# How an 82-residue minibinder sits on a DUF6950 domain-containing protein

The starting design is a helical minibinder that lays its first helix across helices, strands and loops of its target, a DUF6950 domain-containing protein. Every structure and binding outcome here is computed rather than measured.

Target: MTDIETKPERLPDWETQLHEFMLANRDREFAWGEWDCILFATAAAAAITGVDKAEAFRGQYSDETGARETLRKLGKGTLLKTINHYFEPKPVGYAVRGDMIWHAGCAGICMGATAAFVTDPEMMDALEAPRNGSFVMLPRSMWQKAWAV

Starting design: SIEKRAKEIYDIAFLARLENGPVENTEEFEKVLIAALKAKGKSEEDIKLAREILEYARKKGIIKAPSEKEFVEAAKEVEKEN

Predicted starting complex, target first:
């Protein structure tokens, strides 16, 4: 587990790594504990930096209640507090491609003009946001918080 | 194969849409795809094929940005005509 003072640098080919990661996962379906918003966002960050800060969390839960219990047991209580512990916050207006983005309780990854999110199908039905593959794409106007990756 | 080639072209469209935002109609999709193919240094043959695929799709009534499945099926039909 890397603490916040030991921030990994991006790989020299991080743009290629991010693109290949997004292509490989474009049709992947939401699943608590395997492929959900934070597990997607931290996997994308791992493609960019080579470090998976969510490694200990993967496979530890299978529903939303289990996710909350895992955040209490292995994280810092809430998802937001846990992200703040592992990633360096930055002003949302300074977010660049590859940075982590927050919207309405969900983490995603800045791709440029939009950010990509892996969301619960029930939430997806309530959102009228555009999709690209299985990813929900949200414009910069909806981003609430950002962290350096 | 034409299927593999069409999928590789569509991957470039997918990446362009991630970076530039949503594209709803087939005409804007074509503009974004052609620009992306040129930026990646793809051959004039790949660019011509992309245009032919989308022209065929539009003739078949696809007015929105095509899915990968629709794009690949159109590519197979374009190959039959060539």
């Amino acid at each position: 587990m890397t603490d916040i003072e030991t921030k990994p640098e991006r790989l020299p080919d991080w743009e290629t790594q991010l693109h290949e990661f997004m292509l490989a996962n474009r049709d992947r379906e939401f699943a608590w504990g395997e492929w959900d918003c934070i597990l997607f966002a931290t996997a994308a960050a791992a493609a960019i930096t080579g470090v998976d800060k969510a490694e200990a969390f993967r496979g530890q839960y299978s529903d939303e209640t289990g996710a909350r219990e895992t955040l209490r047991k292995l994280g810092k209580g809430t998802l937001l507090k846990t992200i703040n512990h592992y990633f360096e916050p930055k002003p949302v207006g300074y977010a660049v491609r590859g940075d982590m983005i927050w919207h309405a309780g969900c983490a995603g990854i800045c791709m440029g003009a939009t950010a990509a999110f892996v969301t619960d199908p029930e939430m997806m039905d309530a959102l009228e946001a555009p999709r690209n593959g299985s990813f929900v794409m949200l414009p910069r106007s909806m981003w609430q918080k950002a962290w350096a990756v | 194969s034409i299927e593999k080639r069409a999928k590789e072209i569509y991957d470039i469209a997918f990446l362009a849409r991630l970076e530039n935002g949503p594209v709803e109609n087939t005409e804007e999709f074509e503009k974004v795809l052609i620009a992306a193919l040129k930026a990646k240094g793809k051959s004039e043959e790949d660019i011509k094929l992309a245009r032919e695929i989308l022209e065929y799709a539009r003739k078949k009534g696809i007015i929105k940005a095509p899915s990968e499945k629709e794009f690949v099926e159109a590519a197979k039909e374009v190959e039959k005509e060539n």

The binder's Phe14, Leu15 and Leu18 cover a largely hydrophobic patch that includes target Met22, Leu23, Met111, Phe135 and Met137. On either side, binder Asp11 and Glu19 reach target Arg26 and Arg97, respectively. Each mutant is made from, and compared with, the best binder so far, the incumbent.

## The first helix and the loop after it

The first mutant changes Asp11 to Leu and Glu19 to Asp. Asp11 touches target Leu23 and forms a salt bridge with Arg26. Glu19 hydrogen-bonds to target His19, leans on Arg97 and makes a backbone hydrogen bond with Ala113. So, versus the incumbent, this mutant is predicted to bind far more weakly. It has no reliable pose. Removing one acid and shortening the other probably weakens both flanks, but their effects cannot be separated.

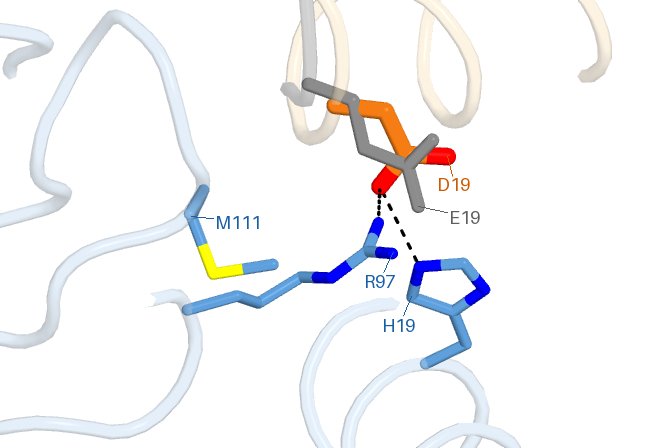
Glu19 to Asp, with the old side chain gray, the new one orange, and target His19, Arg97 and Met111 blue. Only one of the repeated predictions is pictured each time, with dashes for its possible hydrogen bonds; the discussion ignores those that don't recur across predictions.

Next come Phe14 to Tyr and Asn20 to Leu. Phe14 nestles among target Met22, Leu23, Arg26, Asn132 and Phe135, with a backbone hydrogen bond to Asn132, while Asn20 grazes target Ala113. Introducing the pair decreases predicted affinity, and the placement becomes uncertain. An added hydroxyl may fit poorly in that enclosed site, though either change could be responsible.

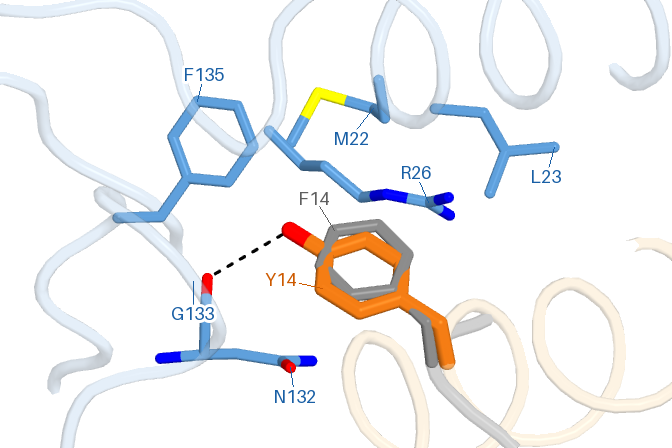
Phe14 to Tyr among target Met22, Leu23, Arg26, Asn132 and Phe135.

Pro22 to Ile changes a loop residue resting on target Pro130. Benchmarked against the incumbent, this mutant ranks higher for predicted binding and replaces it. Ile22 also rests on Pro130, so no new partner explains the gain. A branched hydrophobic side chain, or a backbone freed from proline's ring, may let the loop settle better.

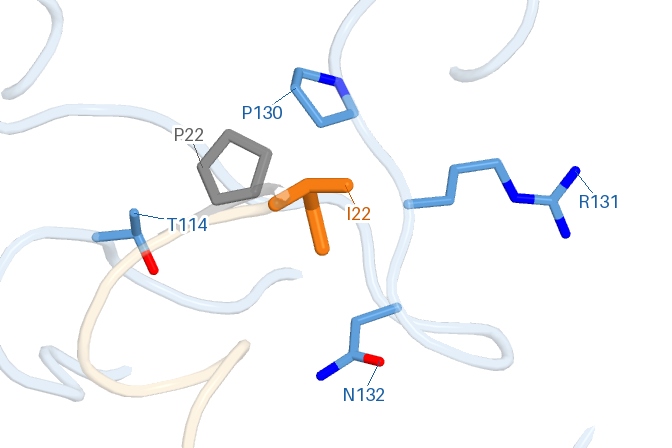
Pro22 to Ile near target Thr114, Pro130, Arg131 and Asn132.

With Ile22 in place, the next changes are Leu15 to Asp and Glu19 to Ser. Leu15 lies against target His19 and Leu23, and Glu19 now adds a salt bridge with target Arg97 to its earlier contacts. If we introduce both, we see far looser predicted binding. No dependable pose emerges, plausibly because a hydrophobic contact and a charge pair go at once.

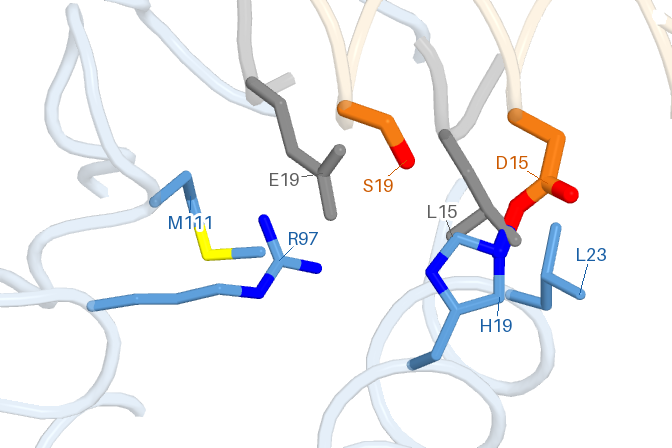
Leu15 to Asp and Glu19 to Ser beside target His19, Leu23, Arg97 and Met111.

## Around the first helix, from Arg5 to Glu19

Arg5 to Glu and Tyr10 to Leu alter residues with no consistent target contact. Predicted affinity improves, and this mutant becomes the incumbent. Neither new residue holds the target, and binder Arg17 even loses a hydrogen bond to target Asn132, so the contacts don't explain the gain. Either change might act through helix stability, or Glu5 through overall charge.

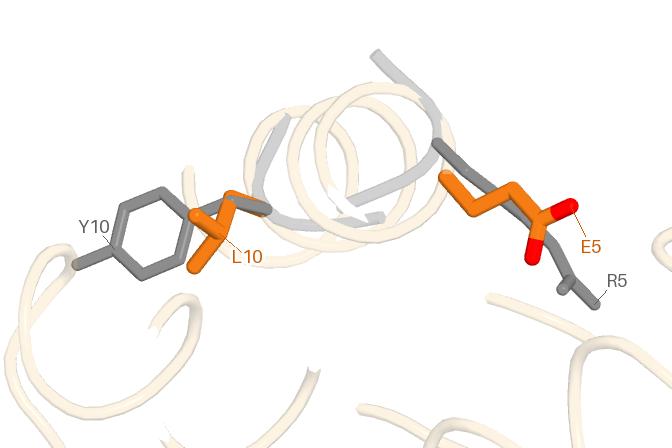
Arg5 to Glu and Tyr10 to Leu, with no target residue near enough to draw.

Now Glu19 to Ser comes alone, at the position that engages target His19, Arg97 and Ala113. Versus the incumbent, modelled binding is far weaker. Ser19 only brushes target His19 and Met111, and binder Leu18 loses its backbone hydrogen bond to target Thr114. Serine is probably too short to span this site, and it offers Arg97 no charge.

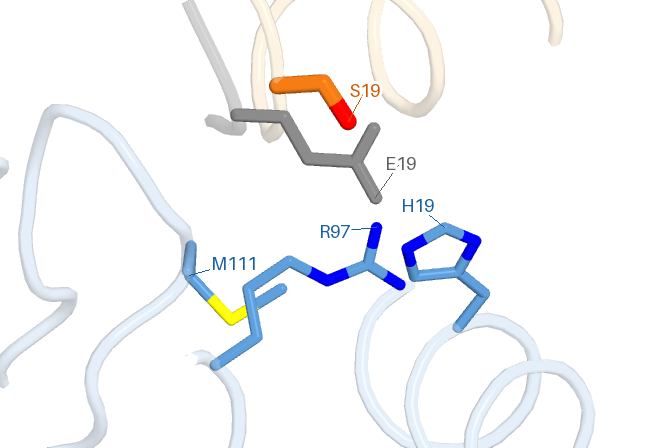
Glu19 to Ser beside target His19, Arg97 and Met111.

Asp11 to Leu with Glu19 to Ser replaces the acids paired with target Arg26 and Arg97. Introducing them sharply decreases predicted affinity and leaves the pose unresolved. The serine could account for this by itself, so the cost of changing Asp11 remains unknown.

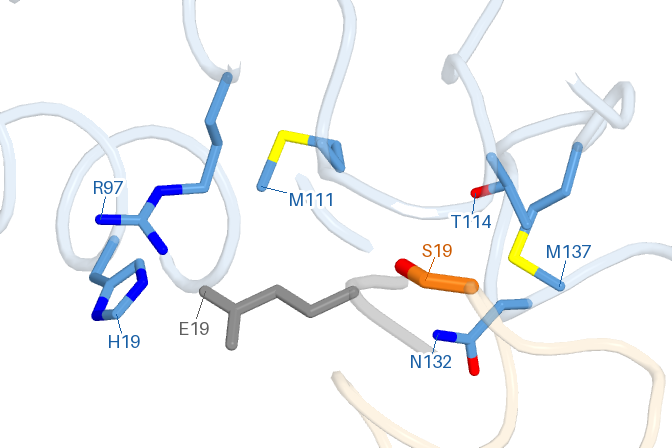
Glu19 to Ser, with the mutant laid onto the earlier design's pose, near target His19, Arg97, Met111 and Thr114.

## The middle of the helix, between target His19 and Asn132

Leu15 to Tyr puts a ring where leucine touches target His19 and Leu23. Benchmarked against the incumbent, it ranks lower for predicted binding. Tyr15 keeps His19 but trades Leu23 for target Met22 and Met111, while binder Glu19 loses its hydrogen bond to His19. The extra bulk seems to disturb its neighbors.

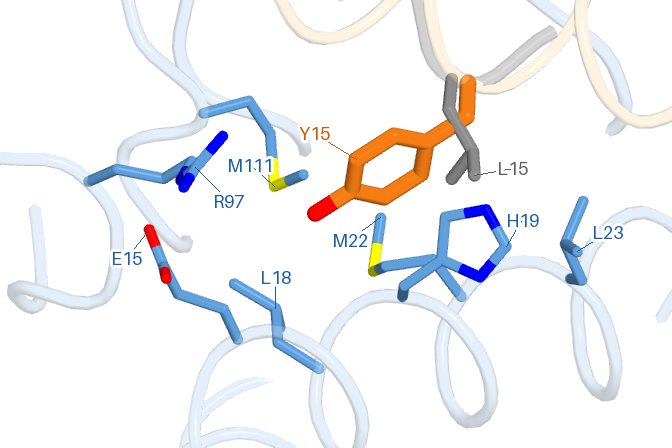
Leu15 to Tyr among target His19, Met22, Leu23, Arg97 and Met111.

Leu15 to Asp puts a short acid at that same contact with target His19 and Leu23. If we introduce it, we see much looser modelled binding. Asp15 touches His19 and forms a salt bridge with target Arg97, but binder Glu19 loses its His19 hydrogen bond and its packing against Arg97. The new charge pair apparently cannot repay those losses and the missing Leu23 contact.

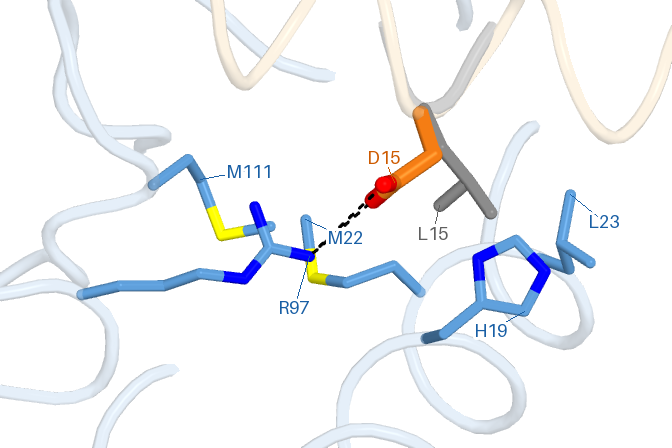
Leu15 to Asp among target His19, Met22, Leu23, Arg97 and Met111.

Arg17 to Tyr changes a side chain lying along target Asn132. Predicted affinity worsens greatly. Tyr17 still touches Asn132, but binder Leu18 no longer does. Binder Glu19 also stops packing against target Arg97, and binder Lys40 loses a hydrogen bond to target His19. Such scattered effects suggest that the binder shifts in its seat.

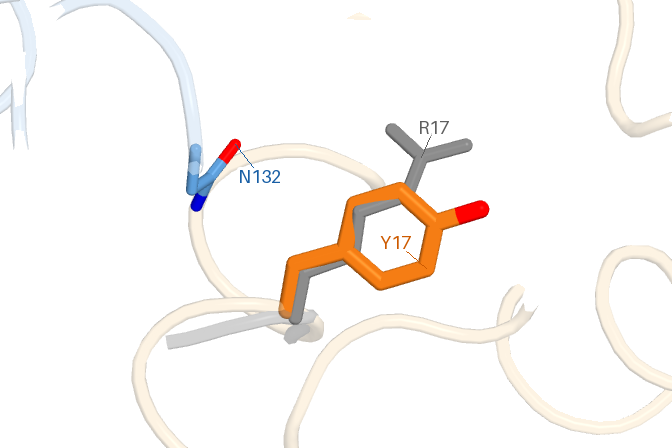
Arg17 to Tyr beside target Asn132.

Leu15 to Asp and Glu19 to Ser return together, now on the incumbent carrying Glu5 and Leu10. Between them, the old residues contact target His19, Leu23, Arg97 and Ala113. Versus the incumbent, the mutant is expected to bind far more weakly. It cannot be placed with confidence, which fits the harm each change does alone.

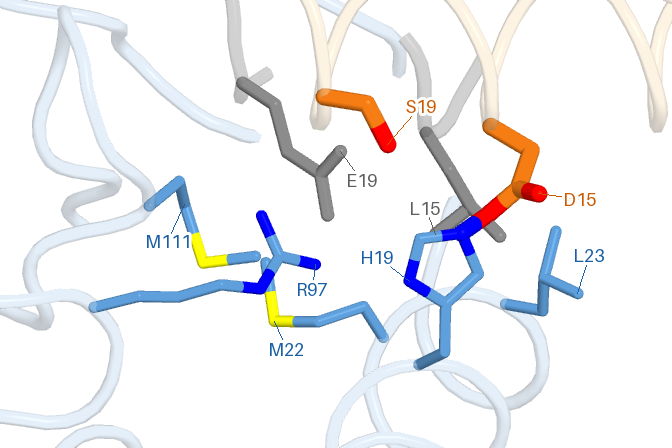
Leu15 to Asp and Glu19 to Ser near target His19, Met22, Leu23, Arg97 and Met111.

Arg17 to Met offers a flexible, neutral chain where arginine meets target Asn132. Introducing it decreases predicted affinity steeply. Met17 keeps that contact, yet binder Leu18 loses target Asn132 and its hydrogen bond to Thr114, and binder Lys40 releases target His19. Since tyrosine also preserves the local contact, arginine's charge or polar tip may be what matters.

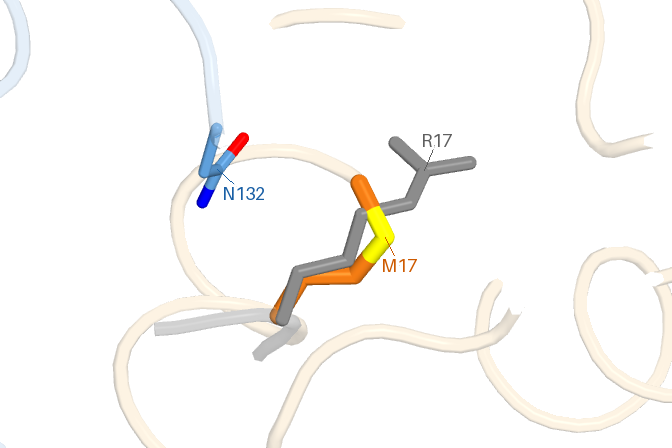
Arg17 to Met beside target Asn132.

Leu15 to Glu tries a longer acid where leucine meets target His19 and Leu23. Against the incumbent, it ranks far lower for computed binding. Glu15 reaches both residues, but binder Asp11 leaves Leu23, and binder Leu18 loses its links to target Thr114 and Asn132. With both acids faring badly, the likely problem is charge against a partly hydrophobic surface.

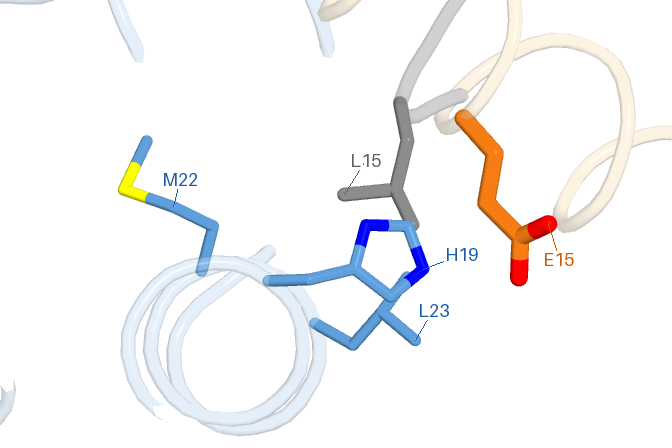
Leu15 to Glu beside target His19, Met22 and Leu23.

## The site by target His19, with positions near and far

Glu19 to Ser now accompanies Lys69 to Glu. Glu19 bridges target His19 and Arg97, while Lys69, on the fourth helix, has no lasting target contact. If we introduce both, predicted binding is far looser. Ser19 merely skims target His19, Met111 and Ala113, and Glu69 finds no steady target partner. The serine is the probable cause, given its effect alone.

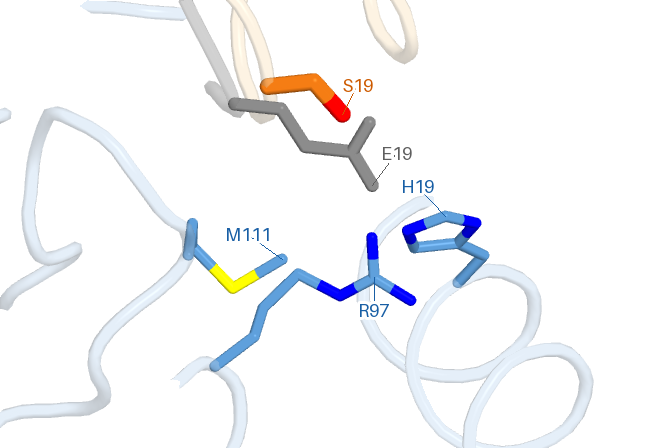
Glu19 to Ser near target His19, Arg97 and Met111.

Arg17 to Met with Glu19 to Ser alters the contact with target Asn132 along with the bridge between target His19 and Arg97. Expected affinity worsens severely. Met17 stays on Asn132, Ser19 just grazes target Arg97, Met111 and Gly112, and binder Glu68 comes near the like-charged target Asp27. Each change is costly alone, so both probably contribute.

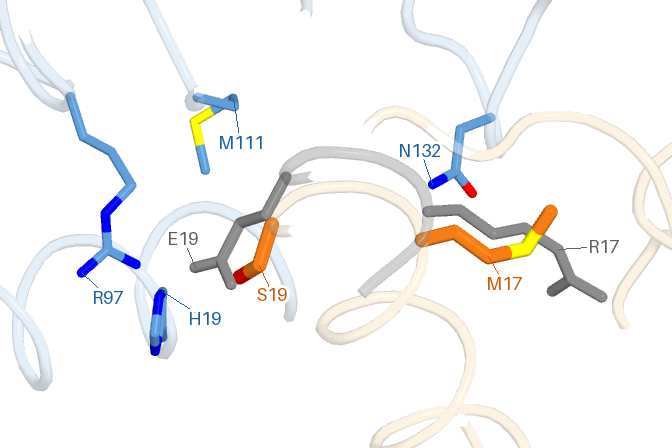
Arg17 to Met and Glu19 to Ser near target His19, Arg97, Met111 and Asn132.

Leu15 to Asp is then paired with Glu52 to Gln. Leu15 covers target His19 and Leu23, whereas Glu52, on the third helix, makes no regular target contact. Versus the incumbent, this mutant is predicted to bind far more weakly. Its pose is too uncertain to read, but Asp15 would likely suffice to explain the drop.

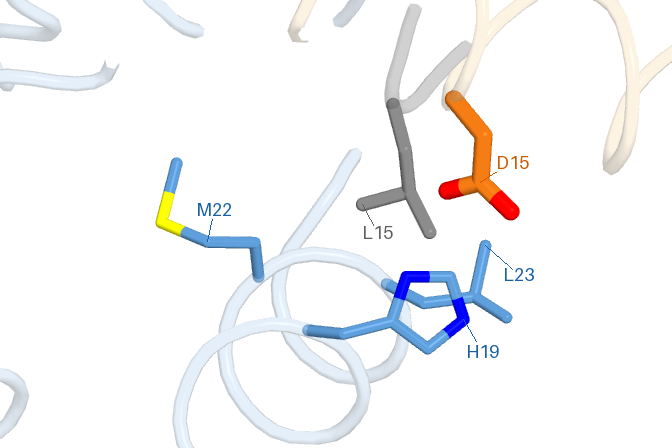
Leu15 to Asp beside target His19, Met22 and Leu23.

## The whole interface

The best design carries Pro22 to Ile, Arg5 to Glu and Tyr10 to Leu. It is predicted to bind far better than the start, with a confidently modelled interface.

Final design: SIEKEAKEILDIAFLARLENGIVENTEEFEKVLIAALKAKGKSEEDIKLAREILEYARKKGIIKAPSEKEFVEAAKEVEKEN

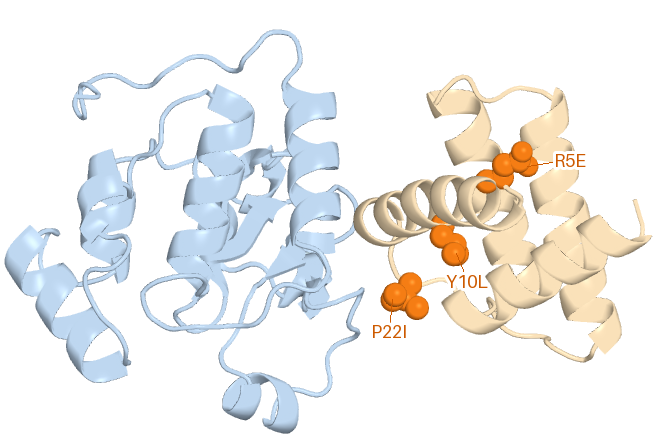
The final complex, with the target pale blue, the binder pale orange and side chains that differ from the start as orange spheres.

The predictions favor a helix with a hydrophobic center and acidic flanks. Binder Phe14 sits against target Leu23 and Phe135, Leu15 against target His19 and Leu23, and Leu18, never varied, against target Met22, Met111 and Met137. Binder position 19 favors a long acid that reaches both target His19 and Arg97, and position 17 favors arginine beside target Asn132. Binder Asp11 pairs with target Arg26 and, like Phe14, looks worth keeping, though neither is changed alone.

In the binder's loop, isoleucine is favored over proline at 22, where it ends up against target Met137. Glu5 and Leu10 help as a pair without steady contact. The predictions argue against acids or tyrosine at binder position 15, serine at 19, and tyrosine or methionine at 17, even where the replacement keeps the old contact or adds a salt bridge.